User: A histidine lies on a strand of this target, at a site it shares with aromatic side chains and several loops. The target is a lipid/polyisoprenoid-binding YceI-like domain-containing protein from the Terrabacteria group.

The target sequence is: MSIATRPLSGTFVADQAHSSFQFAVKHMKVSTFRASFDDIDASVVADDQGIRLHGAARVESVSIKAPPEFREHVVHGAEFFDAGSHPQITVRSQDVELSDDGTVTVRGELTIRGVTRAVTATGSYQPPIEDPFGSTRAAFELNATVDRRDWGMDWQAPLPGGGDALGYDVELSAHLELVKQG

The starting minibinder, 92 residues long, is: QDAEDEEEADEAEMRAELEALQKMQAALLEMLAEIEREMEAAEPSGKSRSSRDRRSDASRMRELQKQYRALQMQLWMAESEIAEVQARRRQQ

Computed backbone of the complex, before any changes:
Amino acid sequence: MSIATRPLSGTFVADQAHSSFQFAVKHMKVSTFRASFDDIDASVVADDQGIRLHGAARVESVSIKAPPEFREHVVHGAEFFDAGSHPQITVRSQDVELSDDGTVTVRGELTIRGVTRAVTATGSYQPPIEDPFGSTRAAFELNATVDRRDWGMDWQAPLPGGGDALGYDVELSAHLELVKQG
Amino acid sequence: QDAEDEEEADEAEMRAELEALQKMQAALLEMLAEIEREMEAAEPSGKSRSSRDRRSDASRMRELQKQYRALQMQLWMAESEIAEVQARRRQQ
């Protein structure tokens, strides 16, 4: 592809159909419980003041469908997301660093169930390019490991042989396909 | 040929994941059934017993109920994982 790449400049909004936000946590030591949020939005603004990223995911859009009792506990339970009081997970960057080698580091604040904590996400970006339809697109792949206890999500059960049924480390992953705005 | 080999490996991986989850589900169901049997055995009898024995029975029942709820949550989580893997397989 000989399409010219450009520095990141302007306002970009995530294409929800091609973007994702997911989490994963170890369950019973041998499995990984995974879920995603279908209703997300994100924006990246780059100008002479730097790069700023904002994101949100609606808790009700979590991919947990069955069994319905489990969905209810996770979405609305006070030990979990408590969506009735806190319908969105949000992030706001404090610092975004893009390196020439294609790496990205985002330092920011992640809010879950009304609790805000610092988070550092790392990953890769693809600089803006023009697609065949004339749109300018960029992409971010971001990953972070967080401790769910920092947000008061500390539900746990002991295993018969010892240890914990649900890991405390949660892997967060976001893929953002960004479309430049007018 | 290389695309067919990758597709076969992906299917084998998802099948192995599903089998492991189904074994976990079966184990959790068995553990819940055992807790249920213990809860039935801990129910107070109609026989005359001391107040200390009744307090001990109630304490054991509360512990069993706590264990039951914890296992139930784990079972629900495993069932959700199974559904997610099955949904991925249908979309492939």
């Amino acid at each position: 592809m000989s399409i010219a790449t450009r520095p990141l400049s302007g306002t970009f909004v995530a294409d929800q159909a091609h973007s994702s936000f997911q989490f994963a946590v170890k369950h019973m030591k041998v499995s990984t419980f995974r879920a995603s949020f279908d209703d997300i939005d994100a924006s990246v603004v780059a100008d002479d003041q730097g790069i700023r990223l904002h994101g949100a995911a609606r808790v009700e859009s979590v991919s947990i469908k069955a069994p319905p009792e489990f969905r209810e506990h996770v979405v609305h339970g006070a030990e979990f997301f408590d969506a009735g009081s806190h319908p969105q997970i949000t992030v706001r960057s404090q610092d975004v660093e893009l390196s020439d080698d294609g790496t990205v580091t985002v330092r920011g604040e992640l809010t879950i169930r009304g609790v805000t904590r610092a988070v550092t996400a790392t990953g890769s970006y693809q600089p803006p390019i023009e697609d065949p339809f004339g749109s300018t697109r960029a992409a971010f792949e971001l990953n972070a490991t967080v401790d769910r206890r920092d947000w008061g999500m500390d539900w746990q059960a002991p295993l018969p042989g010892g240890g914990d049924a649900l890991g405390y480390d949660v892997e967060l992953s976001a893929h953002l396909e960004l479309v430049k705005q007018g | 040929q290389d695309a067919e080999d990758e597709e076969e490996a992906d299917e084998a991986e998802m099948r192995a994941e599903l089998e492991a989850l189904q074994k976990m589900q079966a184990a959790l169901l068995e553990m819940l059934a055992e807790i249920e049997r213990e809860m039935e055995a801990a129910e107070p009898s109609g026989k005359s017993r001391s107040s200390r024995d009744r307090r001990s029975d109630a304490s054991r029942m509360r512990e069993l109920q706590k264990q039951y709820r914890a296992l139930q949550m784990q079972l629900w989580m495993a069932e959700s994982e199974i559904a997610e893997v099955q949904a991925r397989r249908r979309q492939q």

How do they meet?

Model: All structures and outcomes here come from computation, not experiment. The binder's second helix supplies most contacts. Its M77 rests against target H27, F33, F70 and L166, M73 and W76 flank target F70, and E81 hydrogen-bonds to target H27 and S31. From the first helix, M24 and M31 reach target M28 and P160, respectively.

User: What does A70F/M77L/A78V/E81P do to the binder?

Model: Predicted binding is greatly reduced. No reliable pose emerges, so the new contacts are unknown. Proline cannot make E81's hydrogen bonds and may distort the second helix, but any of the four replacements could be responsible.

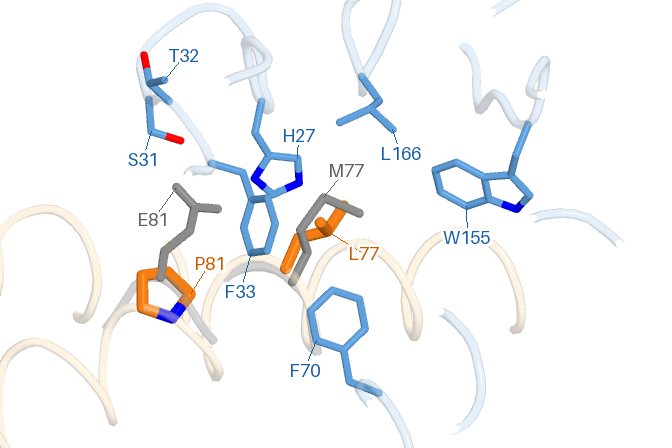
M77L and E81P near target H27, S31, F33 and F70, with old side chains gray, new ones orange and target residues blue. These views use one predicted model apiece and draw its polar contacts as dashes; the text goes by what most predictions agree on, which may be fewer bonds.

User: And W76I/M77V/A78T/E81V?

Model: This mutant is a far poorer predicted binder than the start, with no dependable placement. All four new side chains are beta-branched, which helices tend to disfavor, and shortening W76 and M77 may withdraw packing from target F70.

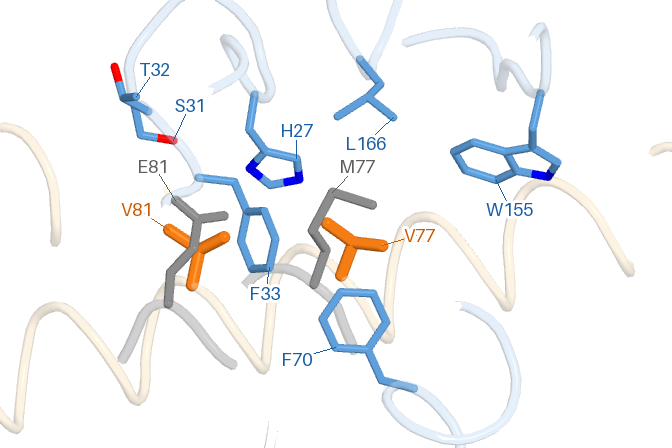
M77V and E81V beside target H27, S31, F33 and F70.

User: How does M24H/Q74H/A78N/S80A fare?

Model: Predicted binding is essentially unchanged. Binder H74 trades glutamine's contact with target M28 for packing on W155 and A157 and hydrogen bonds to H27 and the A157 backbone. In the first helix, however, H24 only grazes target M28, so gains and losses may cancel. The start remains the best design so far.

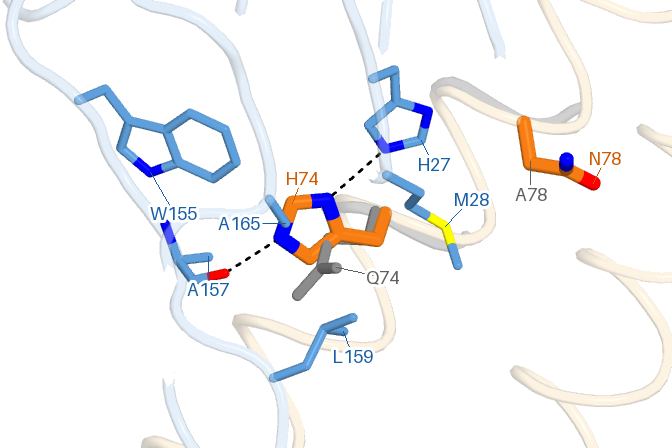
Q74H and A78N among target H27, M28, W155 and A157.

User: What about E17V/L21F in the first helix?

Model: The modelled interaction gets weaker. Position 17 has no lasting target contact either way. F21 presses on target S31, which leucine only brushed, while binder E81 loses its hydrogen bond to that serine, perhaps displaced by the ring.

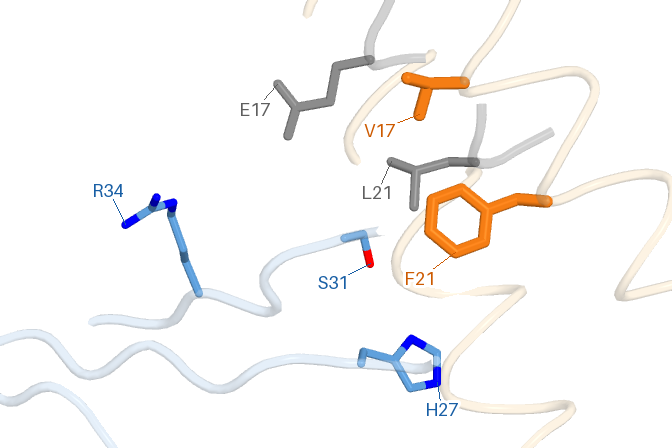
L21F and E17V with target H27, S31 and R34.

User: What happens with E79D/E81Q?

Model: The predicted effect is neutral, and neither replacement is kept. D79 still touches target P67. Q81 retains the hydrogen bonds to target H27 and S31 and adds one to the T32 backbone, suggesting that a charge is unnecessary there.

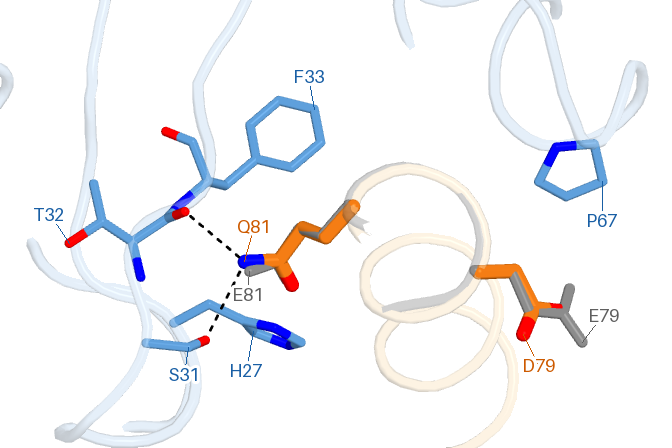
E81Q and E79D with target H27, S31, T32 and P67.

User: And M77H/A78F?

Model: Predicted binding drops sharply, and the pose becomes uncertain. A polar ring may suit methionine's largely hydrophobic pocket poorly, or phenylalanine may crowd target H27, which A78 only skimmed.

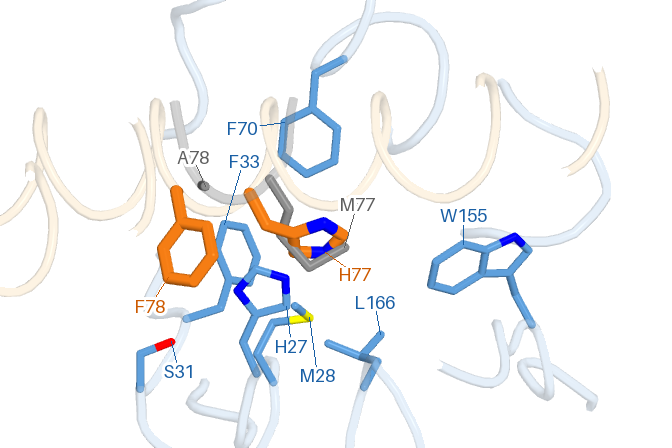
M77H and A78F near target H27, F33, F70 and L166.

User: What does L21Q/M24L do?

Model: It gives a poorer predicted binder. L24 still meets target M28, and Q21 lightly touches target S31 and T32. Elsewhere, binder M31 leaves target P160 and binder E81 loses its bond to target S31, possibly because the helices settle differently.

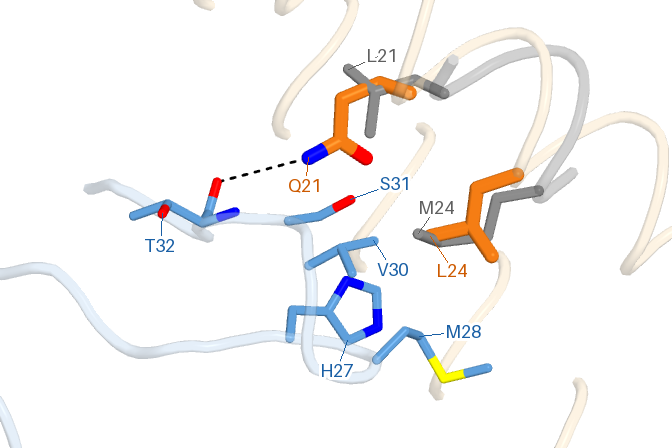
M24L and L21Q beside target M28, S31 and T32.

User: How about A20I/W76L?

Model: Predicted binding is improved, making this the best design so far. I20 reaches target V30, where alanine had no steady contact. L76 keeps target P67, E69 and F70 but releases H73. Binder Q74 leaves target M28 and bonds to H27, while binder L28 and A70 pick up target M28 and A157, respectively. The smaller leucine may let the binder reseat, though the credit cannot be divided.

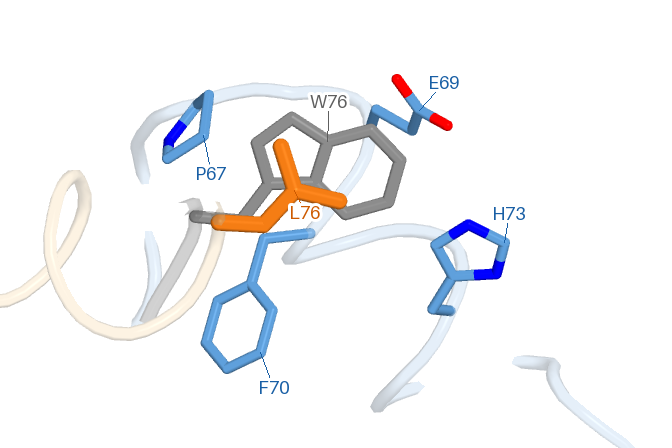
W76L against target P67, E69, F70 and H73.

User: With those carried forward, what does E11R/M77Q do?

Model: The predicted effect is negative. Position 11, in the first helix, stays clear of the target. Q77 keeps target H27, F33 and F70 but loses L166, which suggests that a polar amide fills this pocket less well than methionine.

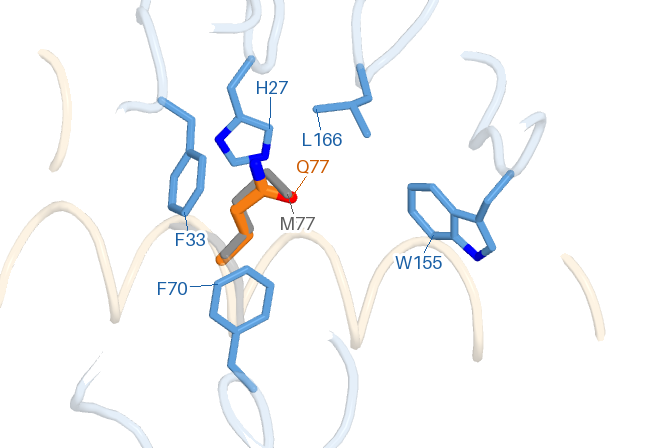
M77Q among target H27, F33, F70 and L166.

User: And L28Q/M73Q/M77I/S80L?

Model: The modelled interaction gets much weaker, with no trustworthy pose. Glutamines replace hydrophobic side chains that lay against target M28, F70 and H73, and isoleucine reshapes position 77. Leucine also cannot make the side-chain hydrogen bond likely linking binder S80 to the target A66 backbone. Their shares cannot be separated.

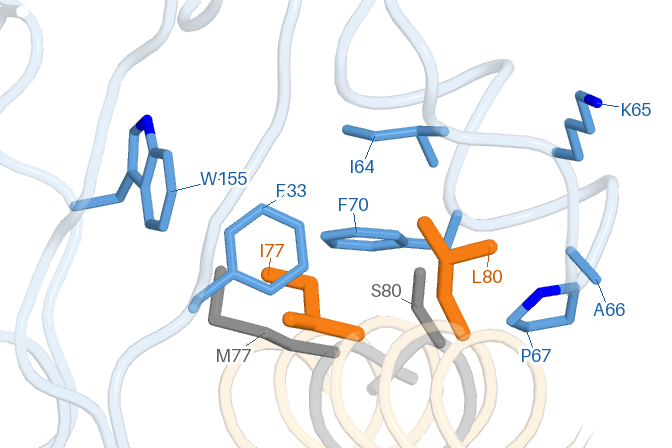
S80L and M77I, laid onto the earlier design's pose, near target F33, A66, P67 and F70.

User: What comes of M24Q/M31D/M73I/E81M?

Model: This mutant is a better predicted binder and becomes the best design so far. M81 gives up glutamate's hydrogen bonds and lies against target H27, T32 and F33, while Q24 takes over bonding to target H27 and S31. That handover may satisfy the polar groups while covering the aromatic surface, though no replacement is isolated.

Binder D31 stays on target P160, and I73 touches target H73 and W155 instead of F70, H73 and F80. Binder Q74 gains packing on target H27 and a bond to the A165 backbone, while I20 leaves target V30.

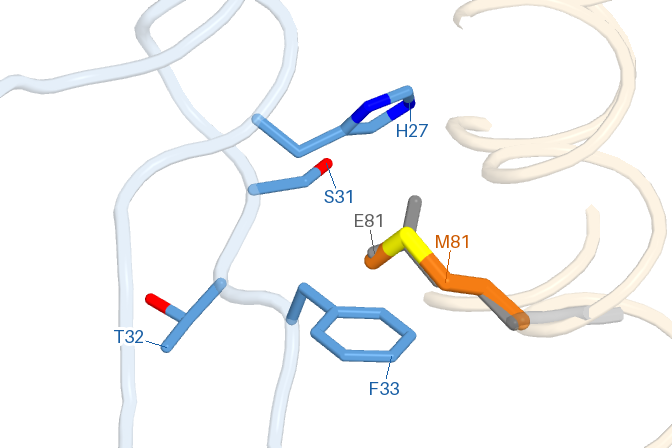
E81M beside target H27, S31, T32 and F33.

User: On that design, what about E63R/M77Q?

Model: Predicted binding is reduced. Position 63, in the second helix, makes no steady contact, and Q77 again misses target L166. Binder Q24 loses its bond to target H27, and Q74 loses its newly gained contacts, so the disturbance seems to spread.

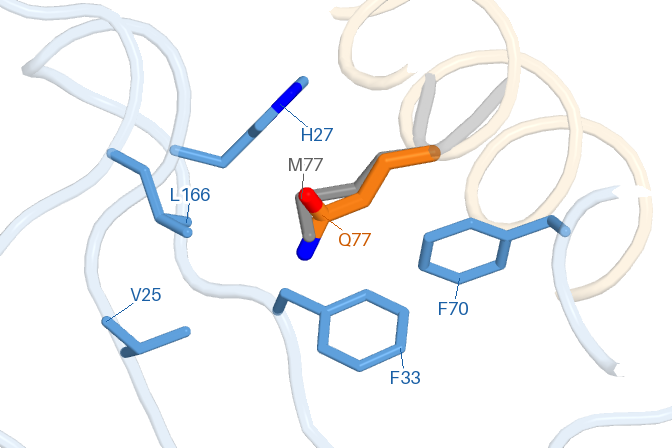
M77Q with target V25, H27, F33, F70 and L166.

User: And M77F/E79Y?

Model: The predicted effect is strongly negative. Y79 stays on target P67. F77 keeps target F33, F70 and L166 and reaches F80 and W155, but leaves H27. The contacts do not readily explain so large a loss, although a rigid ring may fit less well than a flexible chain.

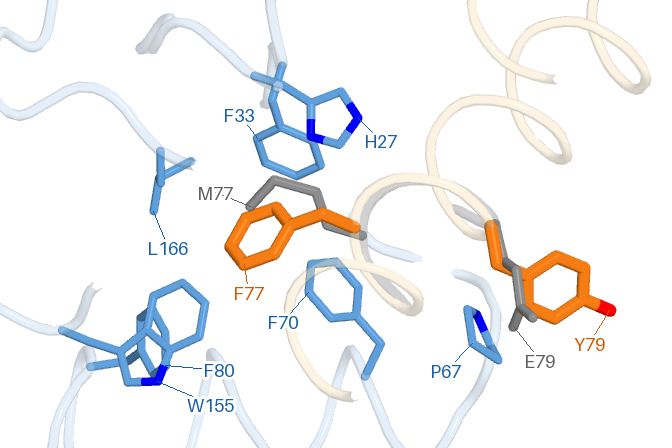
M77F and E79Y with target H27, F33, P67, F70 and W155.

User: What does E38M/M77Q give?

Model: A poorer predicted binder. Position 38, in the first helix, stays off the target, while Q77 lacks target L166 and binder Q24 and Q74 suffer the same losses as with E63R/M77Q. The recurring pattern implicates M77Q.

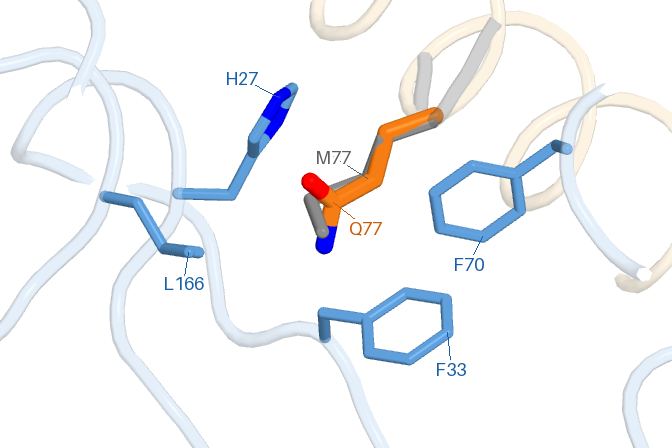
M77Q next to target H27, F33, F70 and L166.

User: How does Q74I/A78T fare?

Model: The modelled interaction gets stronger, and this is now the best design so far. I74 gives up glutamine's hydrogen bonds to target H27 and the A165 backbone, and nestles against M28, W155, A157 and A165. Binder T78 bonds to target H27, which alanine hardly reached. The pair plausibly divides the work, with isoleucine covering the hydrophobic loops and threonine partnering the histidine.

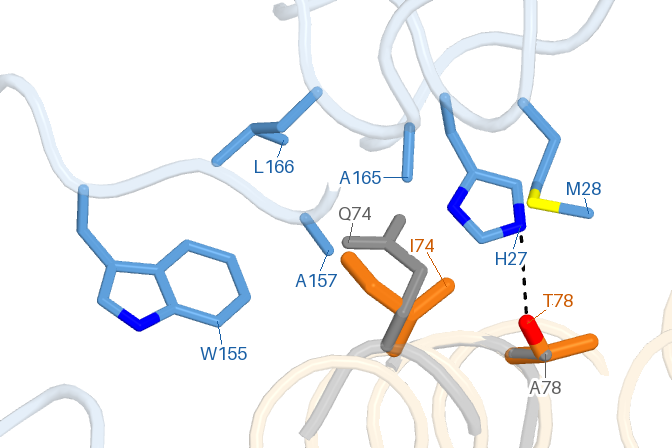
Q74I and A78T among target H27, M28, W155, A157 and A165.

User: And Q67A/M77Q on top of that?

Model: Predicted binding is greatly reduced, and no convincing pose remains. Binder Q67, in the second helix, had only slight contact with target P160. Losing methionine's packing probably contributes, but the contacts do not explain why this drop exceeds those of the other M77Q mutants.

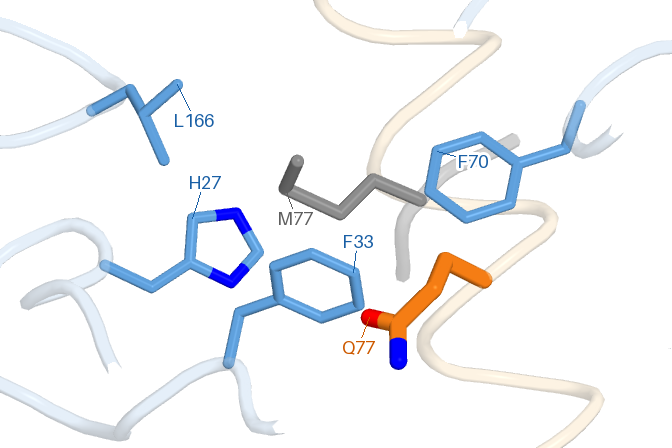
M77Q near target H27, F33, F70 and L166.

User: Which design is best overall, and what does this target want?

Model: The best carries A20I/M24Q/M31D/M73I/Q74I/W76L/A78T/E81M. It is a far better predicted binder than the start, with a confidently modelled interface.

Its sequence is: QDAEDEEEADEAEMRAELEILQKQQAALLEDLAEIEREMEAAEPSGKSRSSRDRRSDASRMRELQKQYRALQIILLMTESMIAEVQARRRQQ

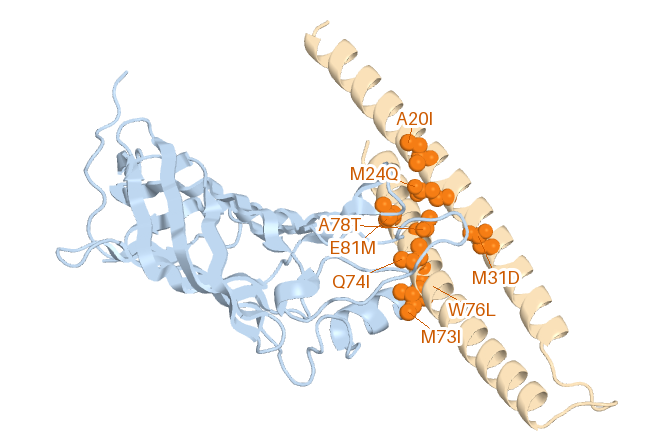
The final complex, with the target pale blue, the binder pale orange and side chains that differ from the start as orange spheres.

The predictions favor a flexible hydrophobic side chain, methionine, at binder position 77, between target H27, F33, F70 and L166. Every mutant replacing it does worse, though each has other replacements too. Around it they favor nonpolar packing from binder I73 and I74 on target W155, L76 on target P67 and F70, and M81 on target F33.

They also favor polar partners at the edges: binder Q24 for target H27 and S31, T78 for target H27, and S80 for the target A66 backbone. The modelled results argue against polar, branched or aromatic replacements at binder position 77 and, more tentatively, against proline in the second helix or a bulky ring at binder position 21 or 78.